Sequence variation in a minibinder against an IrrE N-terminal-like domain-containing protein

The target is an IrrE N-terminal-like domain-containing protein: MKENGPAEMALFEQCIDFLNNVVGIETSFRKIGNKSFLPGLLINKGTIIIDKDALEHPGDILHEAGHIAIVPAFERLGLSEKDIVKRRNREGEEIMAIAWSYAACIYLSIDPFFVFHEEGYRGGRDFITDGCRDKNYIGLDMLENIGMTFNDKKARKSNQLPYPHMVKWLRA

The starting binder is: RIYAQKGADDPAFIEAQLARARELKAQAERVIADPSKSDDDKDAARRAYRFVKRMLDVYPPEDNNMLIIFVHIAEQILGQVN

In silico complex, binder last:
Amino acid sequence: MKENGPAEMALFEQCIDFLNNVVGIETSFRKIGNKSFLPGLLINKGTIIIDKDALEHPGDILHEAGHIAIVPAFERLGLSEKDIVKRRNREGEEIMAIAWSYAACIYLSIDPFFVFHEEGYRGGRDFITDGCRDKNYIGLDMLENIGMTFNDKKARKSNQLPYPHMVKWLRA
Amino acid sequence: RIYAQKGADDPAFIEAQLARARELKAQAERVIADPSKSDDDKDAARRAYRFVKRMLDVYPPEDNNMLIIFVHIAEQILGQVN
């Protein structure tokens, strides 16, 4: 069983504050045992339940938050973990959650490898982060299409900052 | 980490995803080379090309879930090209 160090838990607490006070995604603490896909994290009715004792990768909270953030607002409060794999655009939503969580890392000044950890992404994490370094952002088109951010062209026209800056953290 | 994708444990499905990625790469190349396509369509095709080419260049067996979602994004991008 992996034990998270003090530095990692400080980043986790920063993420919790961001979700509750900037994004508007509620978190709570409860024992969930092994009832979740991600150890220690469970999406329930638009919120994230945290079981600290089961938590293996604290950065996963931003990915889970991404799934909550990118669904339409009228669906969000009903969204639980079991629903995510059944959604019609589940592949696109994974891509959007990746893009959302990267933007969150930039906002928080957190190393993206906190979210895109080796165990969960293996060789894919370098692909994601190398693409972002080169401004070849995974999922930018999708986040823009749902009104959460701007690409370079639209940002310039609107006198706004482009992705990874987010104009809203929750989809309308 | 991403949720498990349908088909990620099926070698035949993964082989089909790789074949699809190659098809999308070729489709993107054709759009980029077509003088009748708009600049916006060519830009979209260049984005799709970069995703599938990077996926084909990376050793896919390390994360089949990533292959599946990247093929999906390239299909969505190219599906919007006129």
């Amino acid at each position: 069983m992996k034990e998270n160090g003090p530095a990692e838990m400080a980043l986790f607490e920063q993420c919790i504050d961001f979700l509750n006070n900037v994004v508007g995604i509620e978190t709570s603490f409860r024992k969930i045992g092994n009832k979740s896909f991600l150890p220690g994290l469970l999406i329930n009715k638009g919120t994230i339940i945290i079981d600290k004792d089961a938590l293996e990768h604290p950065g996963d909270i931003l990915h889970e938050a991404g799934h909550i953030a990118i669904v339409p607002a009228f669906e969000r409060l009903g969204l639980s973990e079991k629903d995510i794999v059944k959604r019609r655009n589940r592949e696109g939503e994974e891509i959007m959650a990746i893009a959302w969580s990267y933007a969150a890392c930039i906002y928080l000044s957190i190393d993206p490898f906190f979210v895109f950890h080796e165990e969960g992404y293996r060789g894919g994490r370098d692909f994601i982060t190398d693409g972002c370094r080169d401004k070849n952002y995974i999922g930018l088109d999708m986040l823009e299409n749902i009104g959460m951010t701007f690409n370079d062209k639209k940002a310039r026209k609107s006198n706004q900052l482009p992705y990874p800056h987010m104009v809203k953290w929750l989809r309308a | 980490r991403i949720y498990a994708q349908k088909g990620a444990d099926d070698p035949a499905f993964i082989e089909a995803q790789l074949a699809r990625a190659r098809e999308l790469k070729a489709q993107a190349e054709r759009v980029i080379a077509d003088p009748s396509k708009s600049d916006d369509d060519k830009d979209a095709a260049r984005r799709a090309y970069r995703f599938v080419k990077r996926m084909l260049d990376v050793y896919p067996p390390e994360d089949n879930n990533m292959l599946i979602i990247f093929v999906h994004i390239a299909e969505q991008i190219l599906g919007q090209v006129n």

Both the structures and the binding changes described for each variant are computed predictions, not measurements.

1. The first trial combines Ile2Tyr and Arg54Lys. Ile2, in the binder's N-terminal loop, rests against target Glu94 and Ile98, while Arg54 in helix 2 lies on target Phe127. The variant shows a large gain in predicted affinity and becomes the working design. Tyr2 occupies a different patch, touching target Leu38, His117, Gly120 and Tyr121 and hydrogen bonding to Asp60. Lys54 simply keeps the old contact, so the tyrosine is the likelier cause, although neither mutation is tested alone.

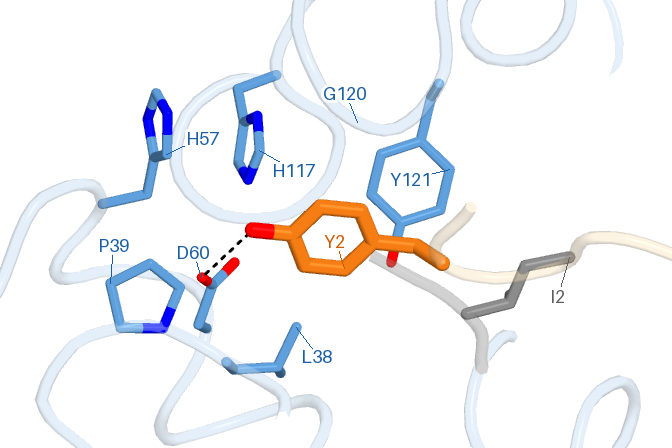
Ile2Tyr near target Leu38, Asp60, His117 and Tyr121, with the old side chain gray, the new one orange and target residues blue. In every panel, a dashed line is a polar contact in that particular model; the discussion ignores those that don't recur across predictions.

2. Tyr3His, Gln5Ser, Glu62Asp and Ile73Gln come next. Binder Tyr3 contacts target Tyr121 and bonds to its backbone, loop residues Gln5 and Glu62 only graze the target, and Ile73 in helix 3 meets target Ile95 and Ile138. With these mutations, the modelled interaction is undermined. His3 lies against target Phe37, His67, Ile84 and Val85. Gln73 bonds to the backbone of target Gly139, but its polar amide may suit the neighboring isoleucines poorly.

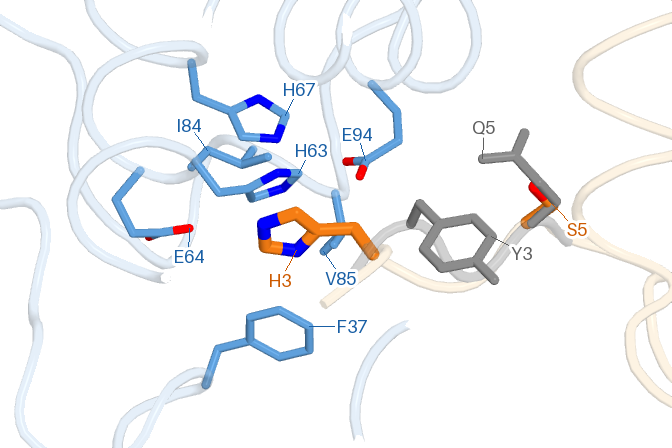
Tyr3His and Gln5Ser near target Phe37, His67 and Glu94, with the old binder overlaid on the new pose.

3. Tyr3Ile, Asp39Asn and Arg47Ile replace the same tyrosine and two helix 2 residues. Binder Asp39 brushes target Lys153, and Arg47 forms a salt bridge with target Asp141. Predicted binding is sharply down against the working design. The binder shifts, with Ile3 meeting target Phe37, His63, His67 and Glu94, and Ile47 meeting target Asn136. Helix 2 loses its salt bridges to target Asp141 and Lys153, which probably loosens it.

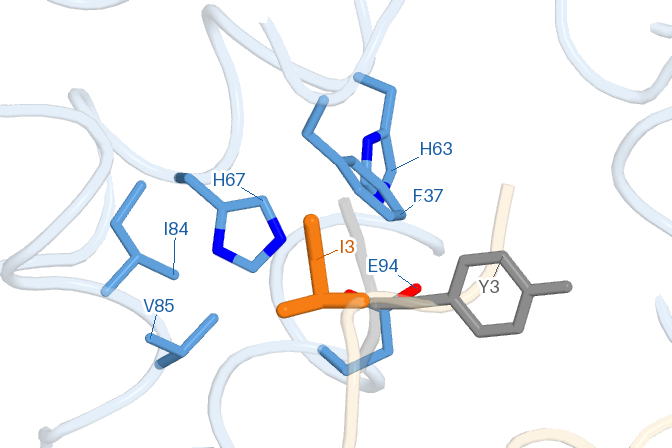
Tyr3Ile near target Phe37, His63 and His67, with the old binder overlaid on the new pose.

4. Phe51Val and Phe70Gly alter helices 2 and 3. Binder Phe51 covers target Asn136, Tyr137 and Ile138, while Phe70 covers target Phe127 and Ile138. The variant shows a large loss in predicted affinity. It cannot be placed reliably, so its contacts are unknown. Removing both rings plausibly strips away hydrophobic packing, and glycine may also destabilize the helix.

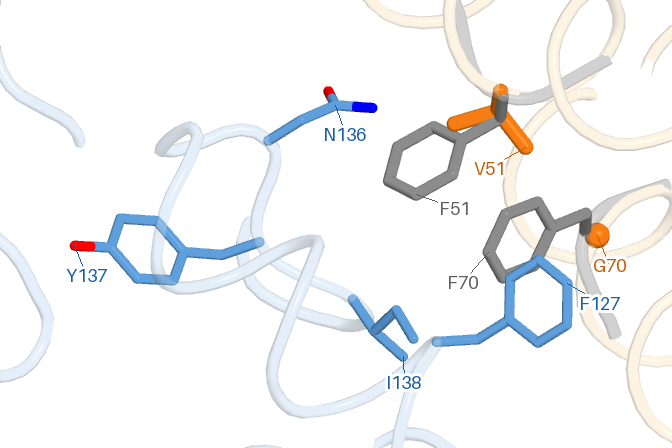
Phe51Val and Phe70Gly overlaid on the earlier pose, near target Phe127, Asn136, Tyr137 and Ile138.

5. This trial makes Tyr2Ile, Tyr3Arg and Gln76Trp. Both binder tyrosines touch target Tyr121, Tyr2 also bonds to target Asp60, and Gln76 in helix 3 touches target Met142. The mutations reinforce the predicted interaction, and all three are carried forward. Ile2 returns to target Glu94 and Ile98. Arg3 lies along target Phe37, Ile84 and Val85 and forms salt bridges with Glu64 and Glu81. Trp76 spreads over target Asp141, Met142 and Asn145. Charge pairing in the acidic pocket and broader packing by the indole may both contribute.

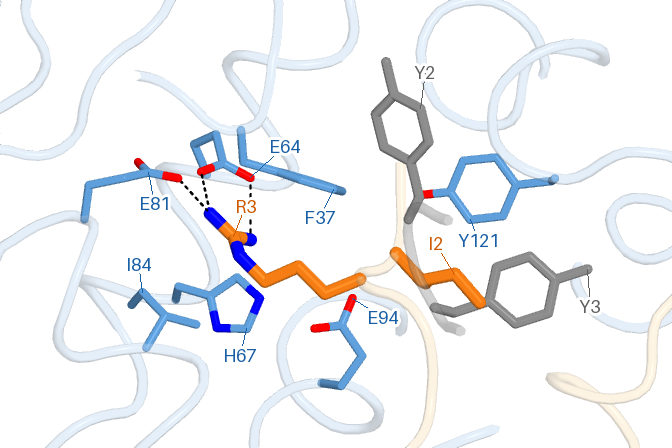
Tyr2Ile and Tyr3Arg near target Phe37, Glu64, Glu81 and Glu94.

6. Arg47Tyr and Trp76Ser replace the binder arginine paired with target Asp141 and the tryptophan covering target Asp141, Met142 and Asn145. Computed binding falls far below that of the working design. Tyr47 bonds to the backbone of target Tyr137 and Ile138, while Ser76 makes no lasting contact. The new hydrogen bonds apparently cannot replace the salt bridge and the indole surface together.

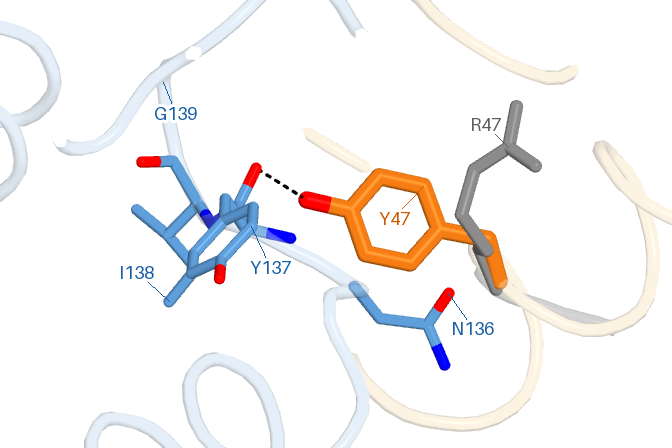
Arg47Tyr near target Asn136, Tyr137 and Ile138, with the old binder overlaid on the new pose.

7. Ile2Leu, Asp39Glu, Arg47Tyr and Arg50Leu are combined. Binder Ile2 touches target Glu94, Ile98 and Tyr121; Asp39 grazes target Lys153; and the arginines bond to target Asp141 and Asn136, respectively. Modelled against the target, the variant suffers a large loss in affinity. Leu2 leaves target Ile98, Glu39 has no stable partner, and Tyr47 and Leu50 both rest on target Asn136. Since binder Trp76 is retained here, suspicion falls on the missing Arg47 salt bridge.

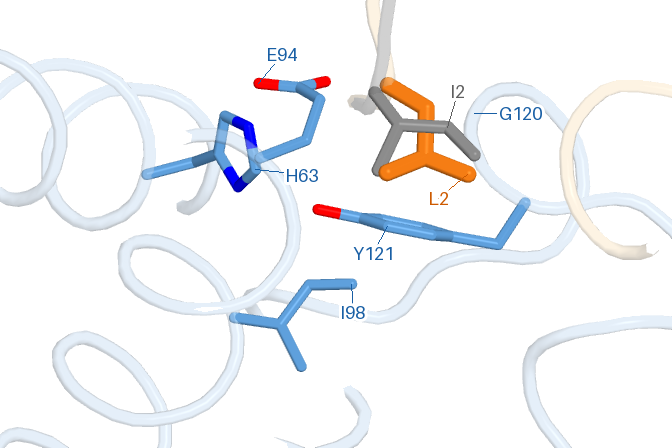
Ile2Leu near target Glu94, Ile98, Gly120 and Tyr121.

8. The mutations are Phe51Tyr, Lys54Ser, Ile69Val and Phe70Trp. The binder's two phenylalanines share target Ile138, Lys54 and Phe70 share target Phe127, and Ile69 in helix 3 touches target Ile95. Together, the changes severely undermine the predicted interaction. Ser54 and Val69 keep their partners, Trp70 trades target Phe127 for Ile95, Ile98 and Ile128, and Tyr51 trades target Asn136 and Tyr137 for a backbone bond to Gly139. The contacts offer no clear explanation, though the larger rings may fit less well.

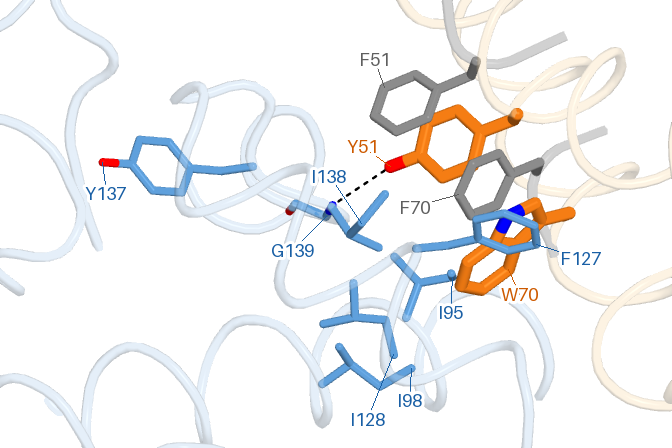
Phe51Tyr and Phe70Trp near target Ile95, Phe127, Ile138 and Gly139.

9. Arg1Lys, Arg47Pro, Phe51Trp and Asp63Leu follow. Binder Arg1 lies on target Phe37 and Leu38, pairs with Glu119, and makes backbone hydrogen bonds with Asp60, His63 and Tyr121. Binder Arg47 pairs with target Asp141, Phe51 covers target Asn136 to Ile138, and loop residue Asp63 skims target Tyr121. Expected binding is down relative to the working design. Lys1 loses target Asp60 and Glu119, Trp51 loses target Asn136, and Leu63 gains target Gly123 and Phe127. Pro47 is a likely liability, since it forfeits the salt bridge and may distort helix 2.

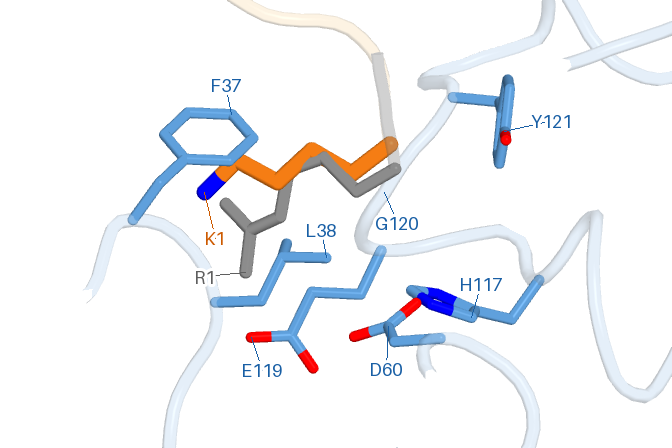
Arg1Lys near target Phe37, Leu38, Asp60 and Glu119.

10. This trial introduces Ile2Gln, Arg3Trp and Ile77His. Binder Ile2 sits on target Glu94, Ile98 and Tyr121, Arg3 pairs with target Glu64 and Glu81, and Ile77 in helix 3 touches target Asp141. The variant shows a loss in predicted affinity. His77 keeps its partner, but Gln2 merely grazes target Val85 and Trp3 touches only target Glu94. Binder Arg1 also loses backbone bonds, suggesting that the first three residues seat as a unit.

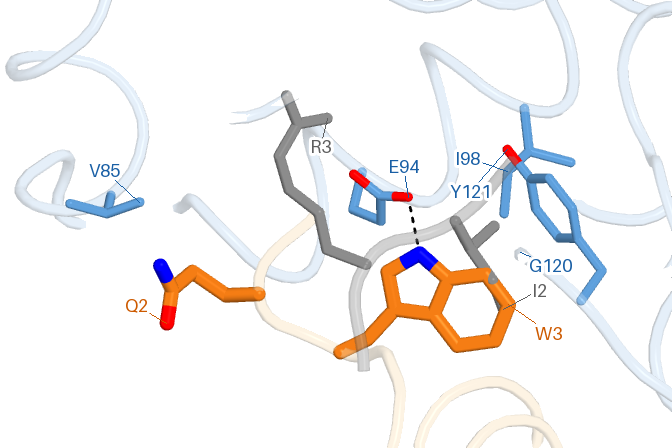
Arg3Trp and Ile2Gln near target Val85, Glu94 and Ile98, with the old binder overlaid on the new pose.

11. Arg3Tyr, Gln5Phe, Val58Lys and Trp76Asn are made together. Binder Arg3 occupies the acidic pocket, Gln5 brushes target Glu91 and Glu94, Val58 in helix 2 touches target Phe127, and Trp76 covers the patch around target Met142. Owing to these mutations, the computed interaction is weakened. Phe5 settles on target Glu91 and Glu94, and Lys58 pairs with target Asp130. However, Tyr3 forms no salt bridges and Asn76 reaches only target Met142, losses that seem to outweigh the additions.

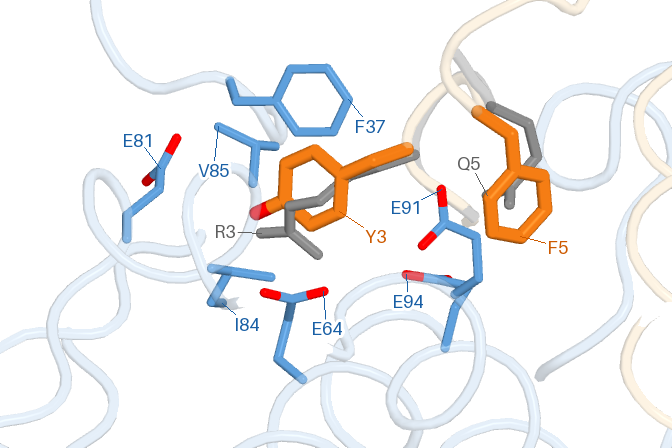
Arg3Tyr and Gln5Phe near target Glu64, Glu81, Glu91 and Glu94.

12. Lys54Ser and Trp76Tyr change the binder lysine on target Phe127 and the tryptophan on target Asp141, Met142 and Asn145. Predicted binding is lower than for the working design. Tyr76 keeps those partners and adds a hydrogen bond to target Asn145, while Ser54 scarcely reaches target Phe127. Either smaller side chain may bury too little surface.

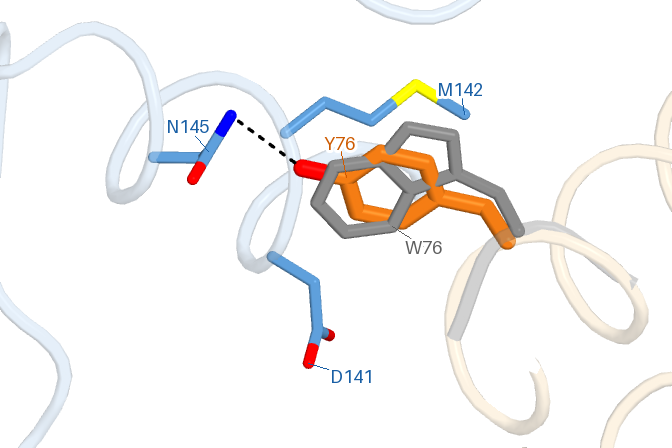
Trp76Tyr near target Asp141, Met142 and Asn145.

13. The next set is Lys6Tyr, Asp40Asn, Lys54Leu and Asp63His. Binder loop residue Lys6 sits near the similarly charged target Arg90, Asp40 in helix 2 pairs with target Lys153, Lys54 lies on target Phe127, and Asp63 skims target Tyr121. The variant loses predicted affinity. Tyr6 touches target Glu91, Leu54 and His63 touch target Phe127, and His63 bonds to the backbone of target Gly123. Asn40 reduces a salt bridge to a hydrogen bond, a possible cost, but the contacts do not settle the cause.

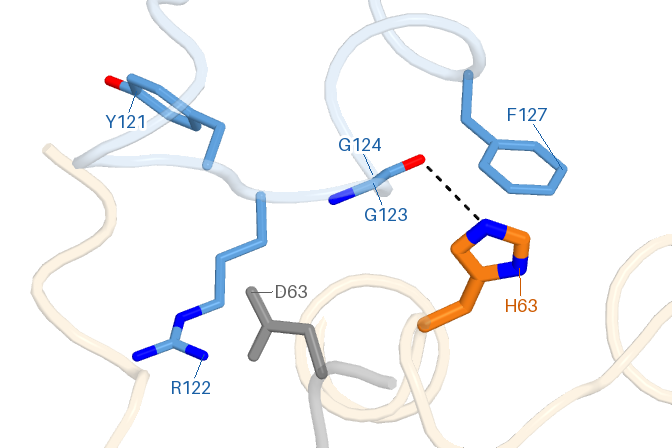
Asp63His near target Tyr121, Gly123 and Phe127.

14. Lys54Arg, Asp63Leu, Ile69Leu and Ile73Leu are combined. Binder Lys54 rests on target Phe127, Asp63 hardly reaches target Tyr121, both isoleucines touch target Ile95, and Ile73 also meets target Ile138. The mutations strengthen the modelled interaction and enter the working design. Arg54 adds a salt bridge to target Asp130, and Leu63 covers target Gly123 and Phe127. Leu69 extends to target Glu91 and Glu94, and Leu73 to target Met142. Wider packing and the new charge pair probably help, though no single mutation can be credited.

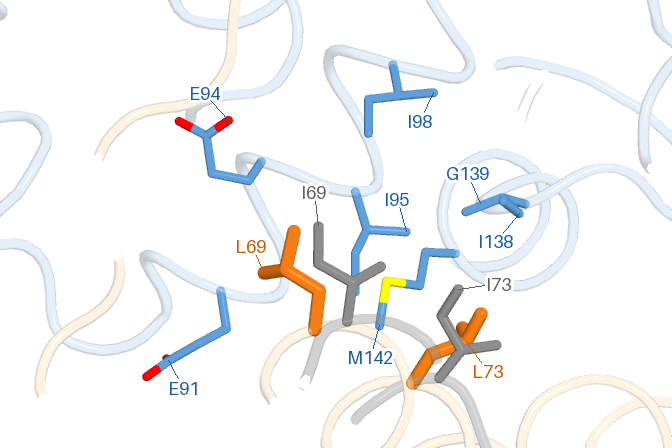
Ile73Leu and Ile69Leu near target Glu91, Ile95, Ile138 and Met142.

15. This trial makes Arg1Met, Glu62Pro and Leu73Lys. Binder Arg1 now pairs with target Asp60, Glu62 brushes target Arg122, and Leu73 lies among target Ile95, Ile138 and Met142. Predicted binding drops steeply against the working design. Met1 keeps the backbone bonds but lacks the salt bridge, and Pro62 makes no persistent contact. Lys73 bonds to the backbone of target Tyr137 and Ile138 but leaves Ile95 and Met142. Removing charge from an acidic site and adding it to a hydrophobic one may both be costly.

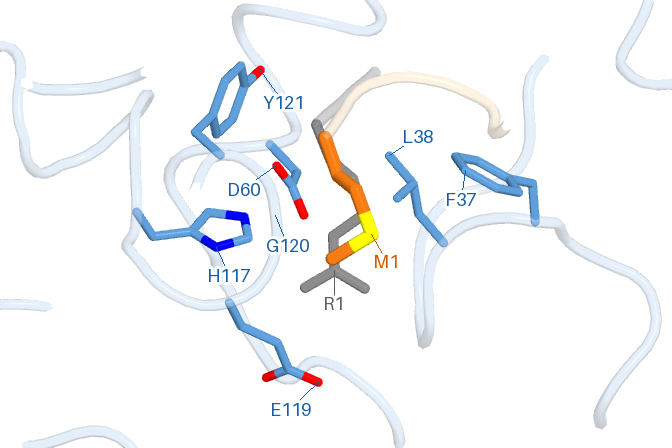
Arg1Met near target Phe37, Leu38, Asp60 and Glu119.

The best design is that of trial 14, which is predicted to bind far better than the start. Positions 2 and 54 have returned to their starting residues, leaving Tyr3Arg, Asp63Leu, Ile69Leu, Ile73Leu and Gln76Trp as the net mutations.

Its sequence is: RIRAQKGADDPAFIEAQLARARELKAQAERVIADPSKSDDDKDAARRAYRFVKRMLDVYPPELNNMLILFVHLAEWILGQVN

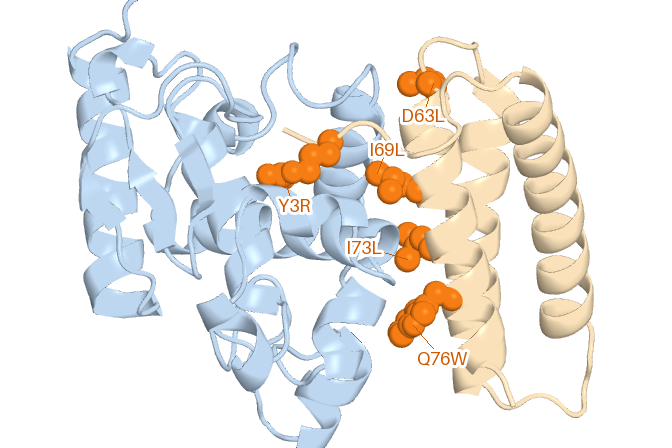
The final complex, with the target pale blue, the binder pale orange and side chains that differ from the start as orange spheres.

Because mutations come in groups, the preferences of individual positions remain inferences. At the binder's N-terminus, the predictions favor Arg1 near target Asp60 and Arg3 near target Glu64, Glu81 and Glu94. Isoleucine fits between these arginines, although tyrosine at position 2 does well alongside Tyr3. In helix 2, they favor Asp40, Arg47 and Arg54 opposite target Lys153, Asp141 and Asp130, with lysine also acceptable at 54.

Over the hydrophobic surface of target Ile95, Phe127, Ile138 and Met142, the predictions favor phenylalanine at binder positions 51 and 70, leucine at 63, 69 and 73, and tryptophan at 76. They disfavor variants that replace the binder's arginines at 1, 3 or 47, shrink or enlarge both phenylalanines, put a polar side chain at 73, or put a smaller one at 76.